Client: The target is the pilus assembly protein PilZ from Methylobacterium: MVFVLGERSAMDTERRRQRRDDAFKTGTLFFAEGRQCADCLVWNLSMFGAMLEVEDDTEVSNSGRFICERLYADRAYRMIWRDGRKLGIEFED

My starting binder is an 84-residue minibinder: SSEFLKNLSFLDYLLMEGEVAEKRPQAKDALNKMLAWAKAQPRPSQAMVQAAQEALRLADQNDREGLEEAIDVGEDYLWDLKHQ

What does the site look like?

Consultant: On the target, strands present W43, N44, M51, I80, W81, D83, K86 and E90, a loop carries M47 and F48, and a helical region holds R8, D12, R15, R16 and R19. The binder lays helix 1 across the strands and rests helix 4 against the loop. Every structure here, and every gain, loss or tie, is computed rather than measured.

Client: Take the best design so far as the template. Is the binder's D12E mutant a poorer binder than the starting one?

Consultant: No, it is predicted to be about equivalent, so the template stays. Either acid hydrogen-bonds from helix 1 to target N44, and the extra length brings no evident benefit.

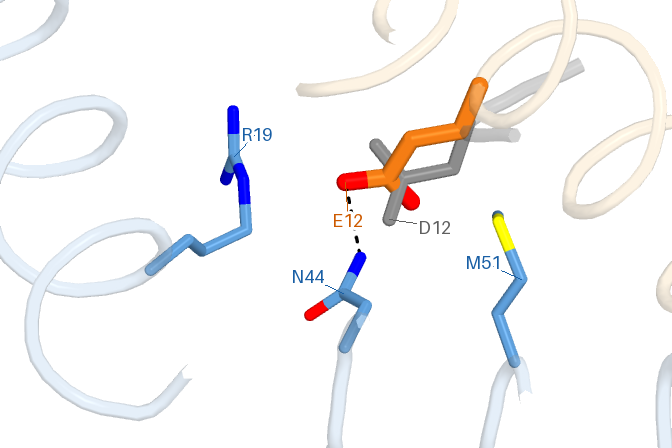
D12E near target R19, N44 and M51, with the old side chain gray, the new orange and the target blue. Each close-up shows one of several predicted models, with close polar atoms joined by dashes; the text goes by what most predictions agree on, which may be fewer bonds.

Client: How's binding affected by D72Y+W79Y?

Consultant: Positively, in the prediction, and both mutations enter the template. On helix 4, D72 has no steady contact, whereas Y72 lies against target D12 and R15 and makes a backbone hydrogen bond with R15. Position 79 touches target M47 either way. Binder D12 and E68 also gain salt bridges to target R19 and R16. This pair alone cannot apportion the credit.

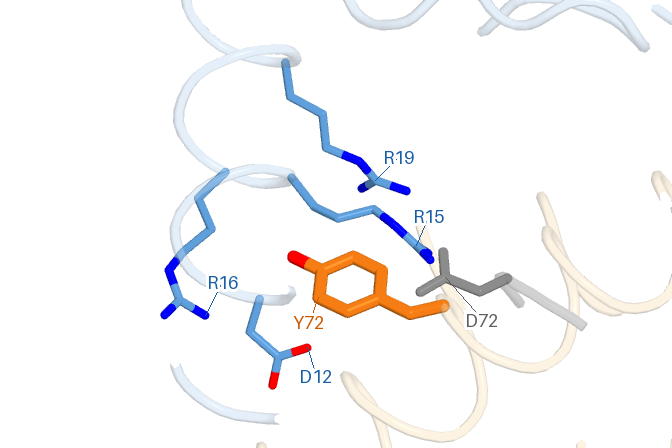
D72Y beside target D12, R15, R16 and R19.

Client: Does the Y13F mutant lose affinity?

Consultant: No, it gains predicted affinity and becomes the template. The helix 1 ring still sits against target M51, W81, D83 and K86, but loses its hydrogen bond to D83. Binder S9 and D12 now pack against target W81 and M51, so dropping the hydroxyl may let the helix settle more snugly.

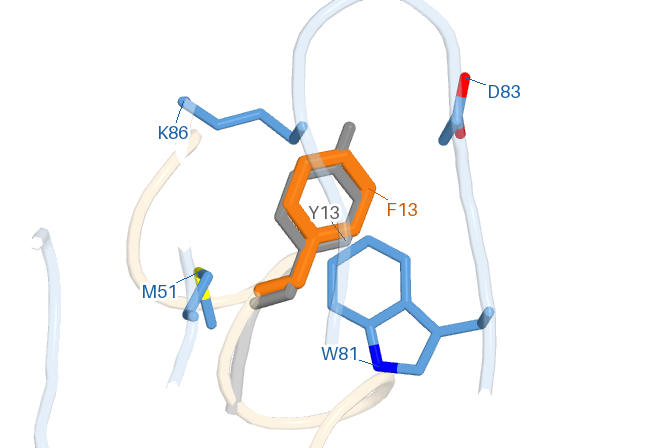
Y13F among target M51, W81, D83 and K86.

Client: Can you tell me whether Y72A damages the interface?

Consultant: Yes, predicted binding suffers badly. The tyrosine spans target D12, R15, R16 and R19, while alanine only grazes R15 and R16. Arginines offer long, flat surfaces to a ring, and a methyl group presumably cannot cover them.

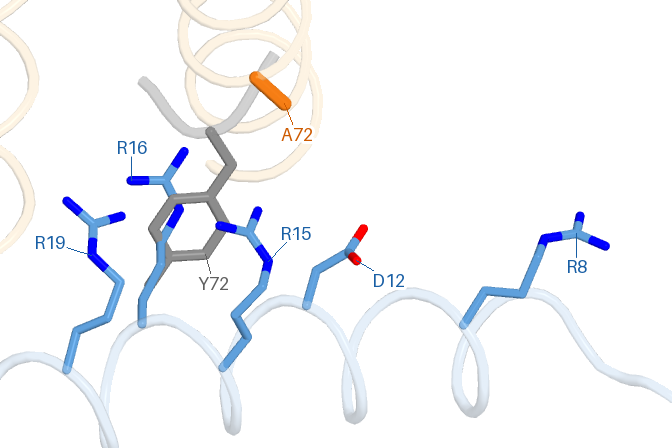
Y72A with target R8, D12, R15, R16 and R19.

Client: Does F10A leave binding unchanged?

Consultant: No, predicted binding goes down sharply. F10, on helix 1, leans on target W81, and with alanine there the complex cannot be placed reliably. That suggests the contact between the rings helps anchor the helix.

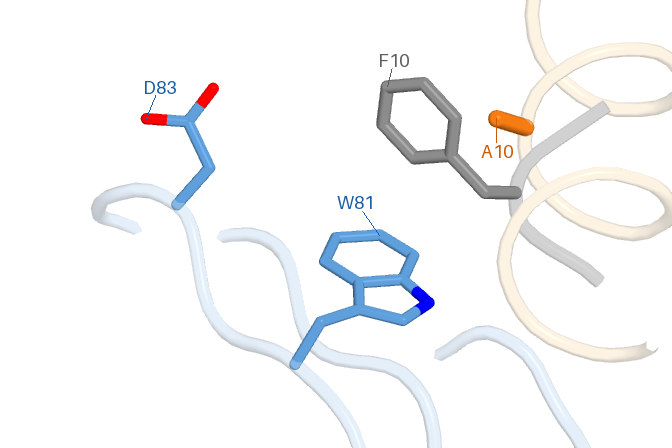
F10A near target W81 and D83.

Client: Is F10L+Y72H+L78S a poorer binder than the template?

Consultant: Yes, far poorer by prediction, with no dependable binding geometry. The mutations alter the binder's contacts with target W81, the arginine-rich helix and F48, respectively. Each gives up bulk or hydrophobic surface, but their effects cannot be separated.

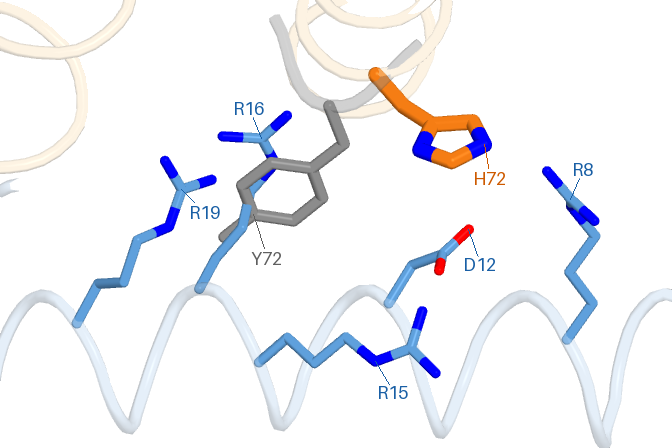
Y72H with target R8, D12, R15, R16 and R19.

Client: How's binding affected by E17L?

Consultant: Very negatively, as modelled, and the docking becomes uncertain. E17 on helix 1 forms a salt bridge with target K86. Leucine cannot pair with that charge, which plausibly explains the loss.

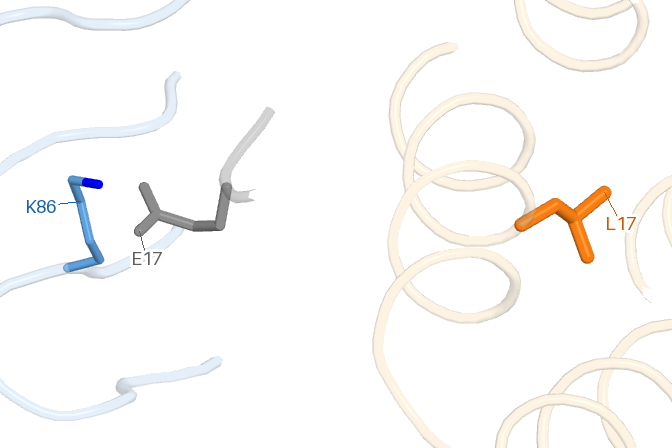
E17L near target K86, with the mutant laid onto the template's pose.

Client: Does S9D+F10H+E69R lose affinity?

Consultant: Yes, much of the predicted affinity is lost, and no convincing pose emerges. In the template, S9 hydrogen-bonds to target W81, F10 rests on it, and E69 on helix 4 pairs with target R8. The mutant brings charge and polarity to the tryptophan and could set arginine against arginine. Any of these might be responsible.

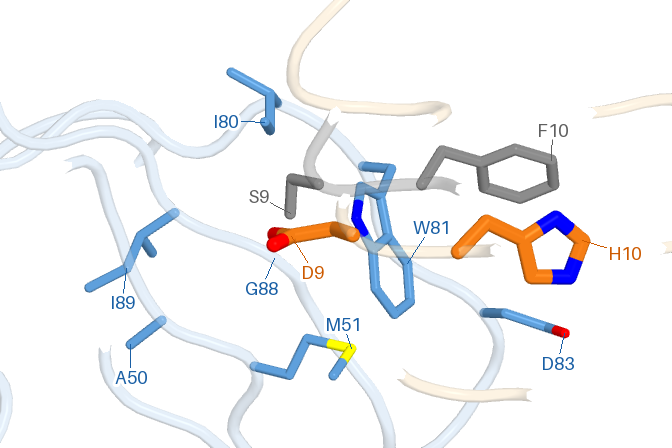
S9D and F10H near target M51, I80, W81, D83 and G88.

Client: Would you be able to tell me whether L31I damages the interface?

Consultant: No, it likely benefits binding greatly, and it joins the template. Position 31 is on helix 2, and neither residue steadily touches the target. Binder E69 even loses its salt bridge to target R8. The contacts don't explain the gain, though a shift in the binder's internal packing is conceivable.

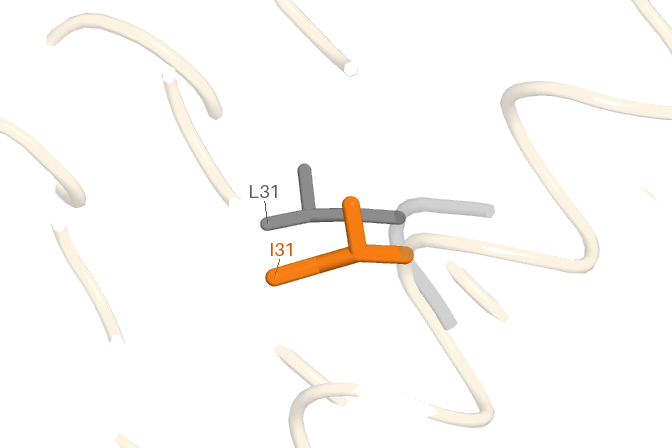
L31I, with no target residue close enough to draw.

Client: Does E68D leave binding unchanged?

Consultant: No, computed binding falls steeply. Both acids reach from helix 4 to target R16, but binder Y72 loses its contact with target D12 and its backbone hydrogen bond with R15. The shorter side chain may keep its salt bridge only by pulling the helix out of position.

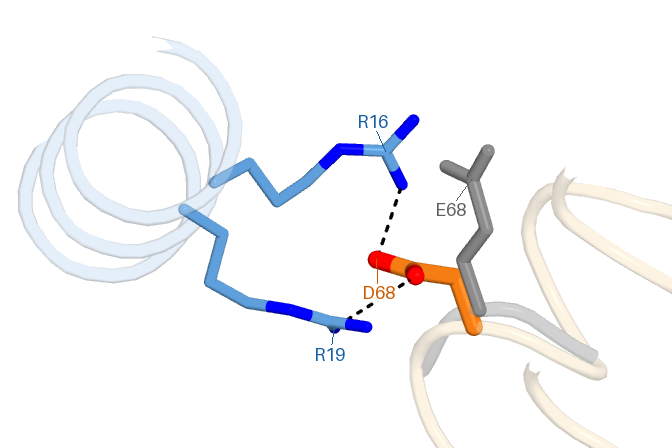
E68D beside target R16 and R19.

Client: Is L5N+F10A+F13Y a poorer binder than the template?

Consultant: Yes, it is predicted to be poorer. L5 on helix 1 nestles against target F48, I80 and E90, and asparagine swaps that for a hydrogen bond to the F48 backbone. A10 hardly reaches target W81, while Y13 regains the bond to target D83. The polar gains apparently don't repay the lost packing. The drop is milder than for F10A alone, though the background differs.

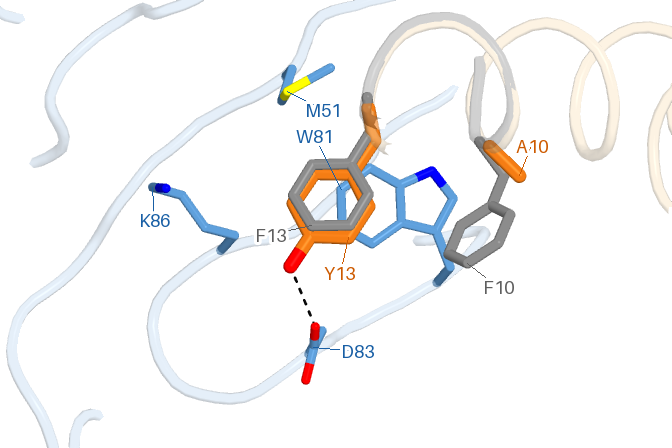
F13Y and F10A with target M51, W81, D83 and K86.

Client: How's binding affected by F10M?

Consultant: Negatively, according to the prediction. Methionine still touches target W81, but binder K23 loses its salt bridge to target D83. A flexible chain probably supports the tryptophan less well than a flat ring does.

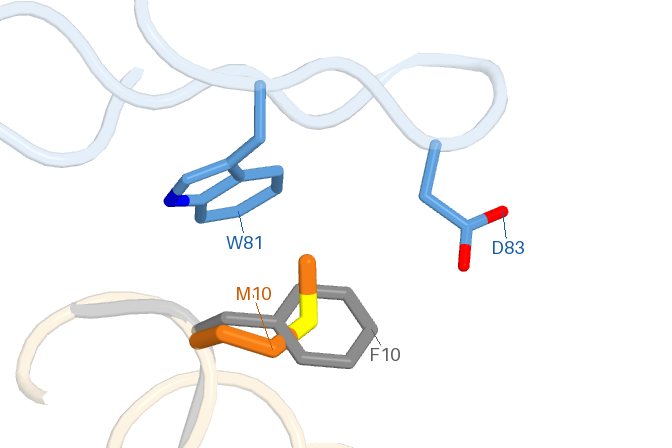
F10M near target W81 and D83.

Client: Does F13L+Y79F lose affinity?

Consultant: Yes, a great deal of it in the model. L13 keeps target M51, W81 and K86 but no longer reaches D83, and F79 stays on target M47. I suspect the missing ring at 13, but the hydroxyl lost at 79 could also matter.

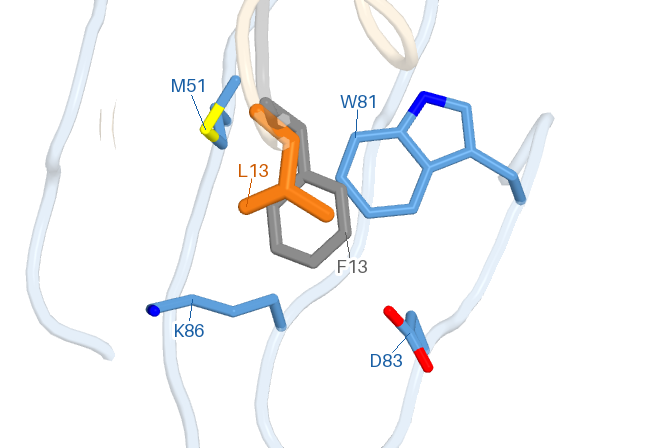
F13L among target M51, W81, D83 and K86.

Client: Can you tell me whether Y72D damages the interface?

Consultant: Yes, binding likely suffers severely. Aspartate forms a salt bridge with target R19, but it gives up the ring's coverage of R15 and R16 and sits near target D12, a like charge. This isolated reversal supports a real role for Y72 in the earlier D72Y+W79Y gain.

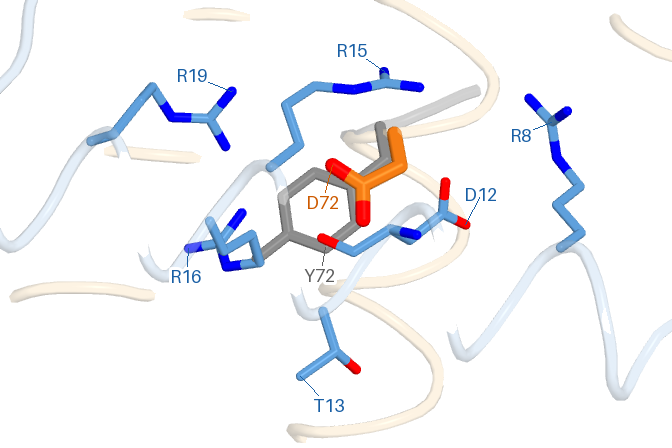
Y72D with target R8, D12, T13, R15, R16 and R19.

Client: Does F13H+R64D+I71L leave binding unchanged?

Consultant: No, predicted binding goes up, and all three mutations pass into the template. H13 keeps the phenylalanine's contacts and adds a hydrogen bond to target D83. On helix 4, position 64 has no steady contact before or after, and L71 loses the faint touch I71 has with target R19. Histidine may offer that bond in a more compact ring than tyrosine, but its contribution isn't isolated.

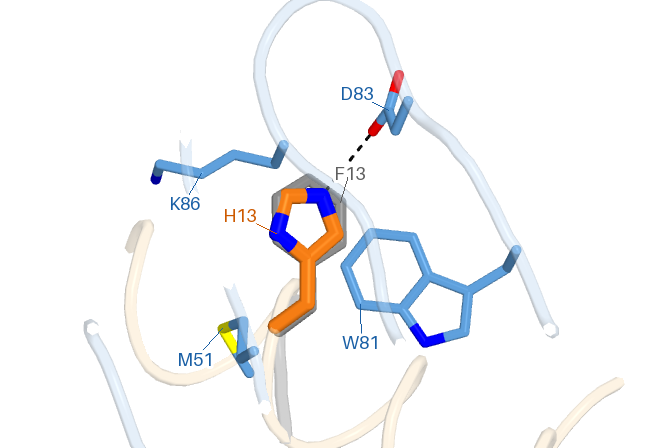
F13H among target M51, W81, D83 and K86.

Client: Is S9L a poorer binder than the template?

Consultant: Yes, much poorer by prediction, with no trustworthy pose. S9 tucks against target W81 and hydrogen-bonds to it. Leucine cannot make that side-chain bond and is probably too bulky for the space.

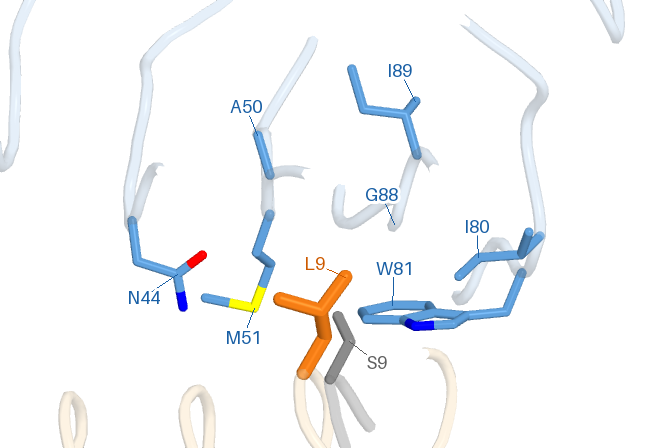
S9L near target N44, M51, I80, W81 and G88.

Client: How's binding affected by F10V?

Consultant: Very negatively, in the model. Valine still contacts target W81, but binder L5 comes off target I80. A short, branched side chain offers less surface and suits helices poorly, so hydrophobicity alone seems insufficient here.

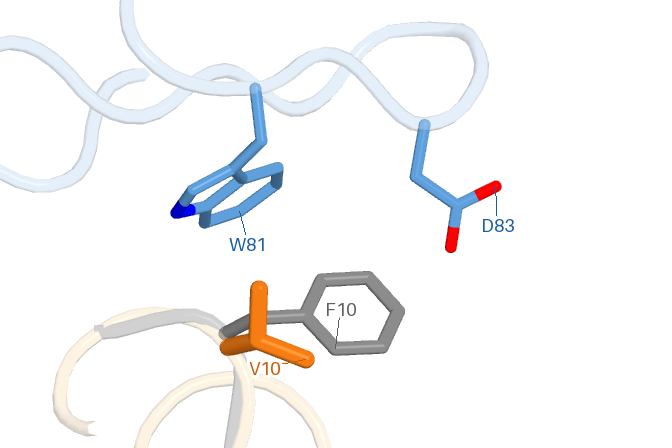
F10V near target W81 and D83.

Client: Does H13F+A27M+Y72D lose affinity?

Consultant: Yes, the expected loss is large. F13 no longer engages target D83, position 27 on helix 2 stays clear of the target, and D72 makes no lasting contact where tyrosine covers the arginine-rich helix. Y72D is costly alone, so it is the likeliest cause, though the others may contribute.

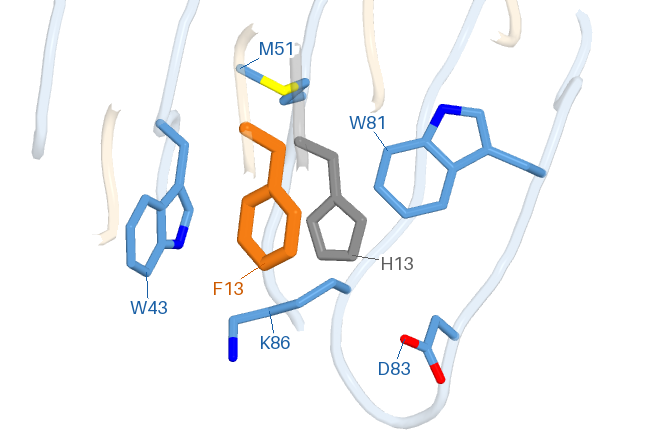
H13F with target W43, M51, W81, D83 and K86.

Client: Would you be able to tell me whether E17R damages the interface?

Consultant: Yes, predicted binding suffers heavily. The salt bridge to target K86 gives way to neighboring positive charges. Together with E17L, this suggests that the position needs an acid.

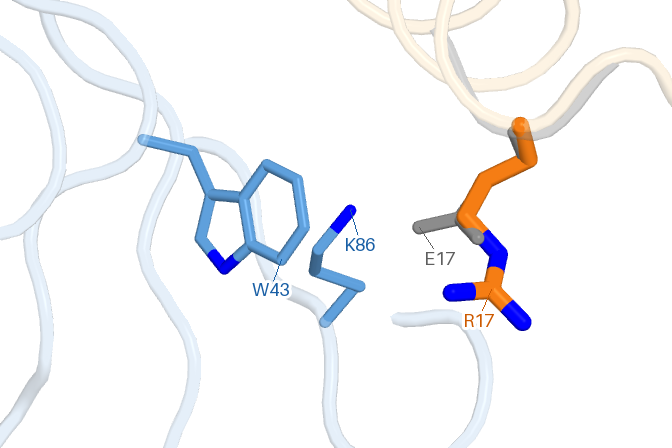
E17R near target W43 and K86.

Client: Which design comes out best overall?

Consultant: The template carrying Y13H+L31I+R64D+I71L+D72Y+W79Y relative to the start. It is predicted to bind far better than the starting design, with a confidently modelled interface. Its sequence is: SSEFLKNLSFLDHLLMEGEVAEKRPQAKDAINKMLAWAKAQPRPSQAMVQAAQEALRLADQNDDEGLEEALYVGEDYLYDLKHQ

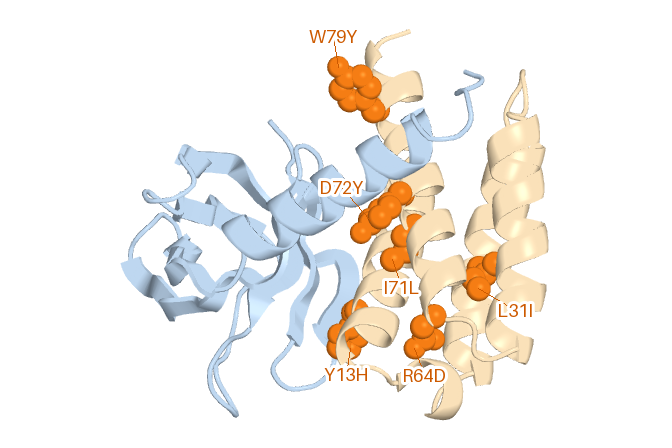
The final complex, with the target pale blue, the binder pale orange and side chains that differ from the start as orange spheres.

Client: So what does this target want from a binder?

Consultant: The predictions favor a grip on two patches. On the strands, helix 1 does best with a small hydrogen-bonding serine at 9 and phenylalanine at 10, both against target W81. Position 13 favors a compact ring, histidine or phenylalanine, among target M51, W81, D83 and K86, and position 17 favors glutamate opposite K86.

On the target's arginine-rich helix, the predictions favor tyrosine at binder position 72 and the reach of glutamate at 68, with binder E75 and D76 adding salt bridges. Binder L5, L78 and Y79 cover the target's M47 and F48 loop, though none is tested alone. Isoleucine at 31 is favored for reasons the interface doesn't reveal.

The changes to avoid are bulk at 9, replacing the ring at 10 or 72, removing or reversing the charge at 17, and shortening the acid at 68. In these models, a new hydrogen bond or salt bridge seldom makes up for lost packing.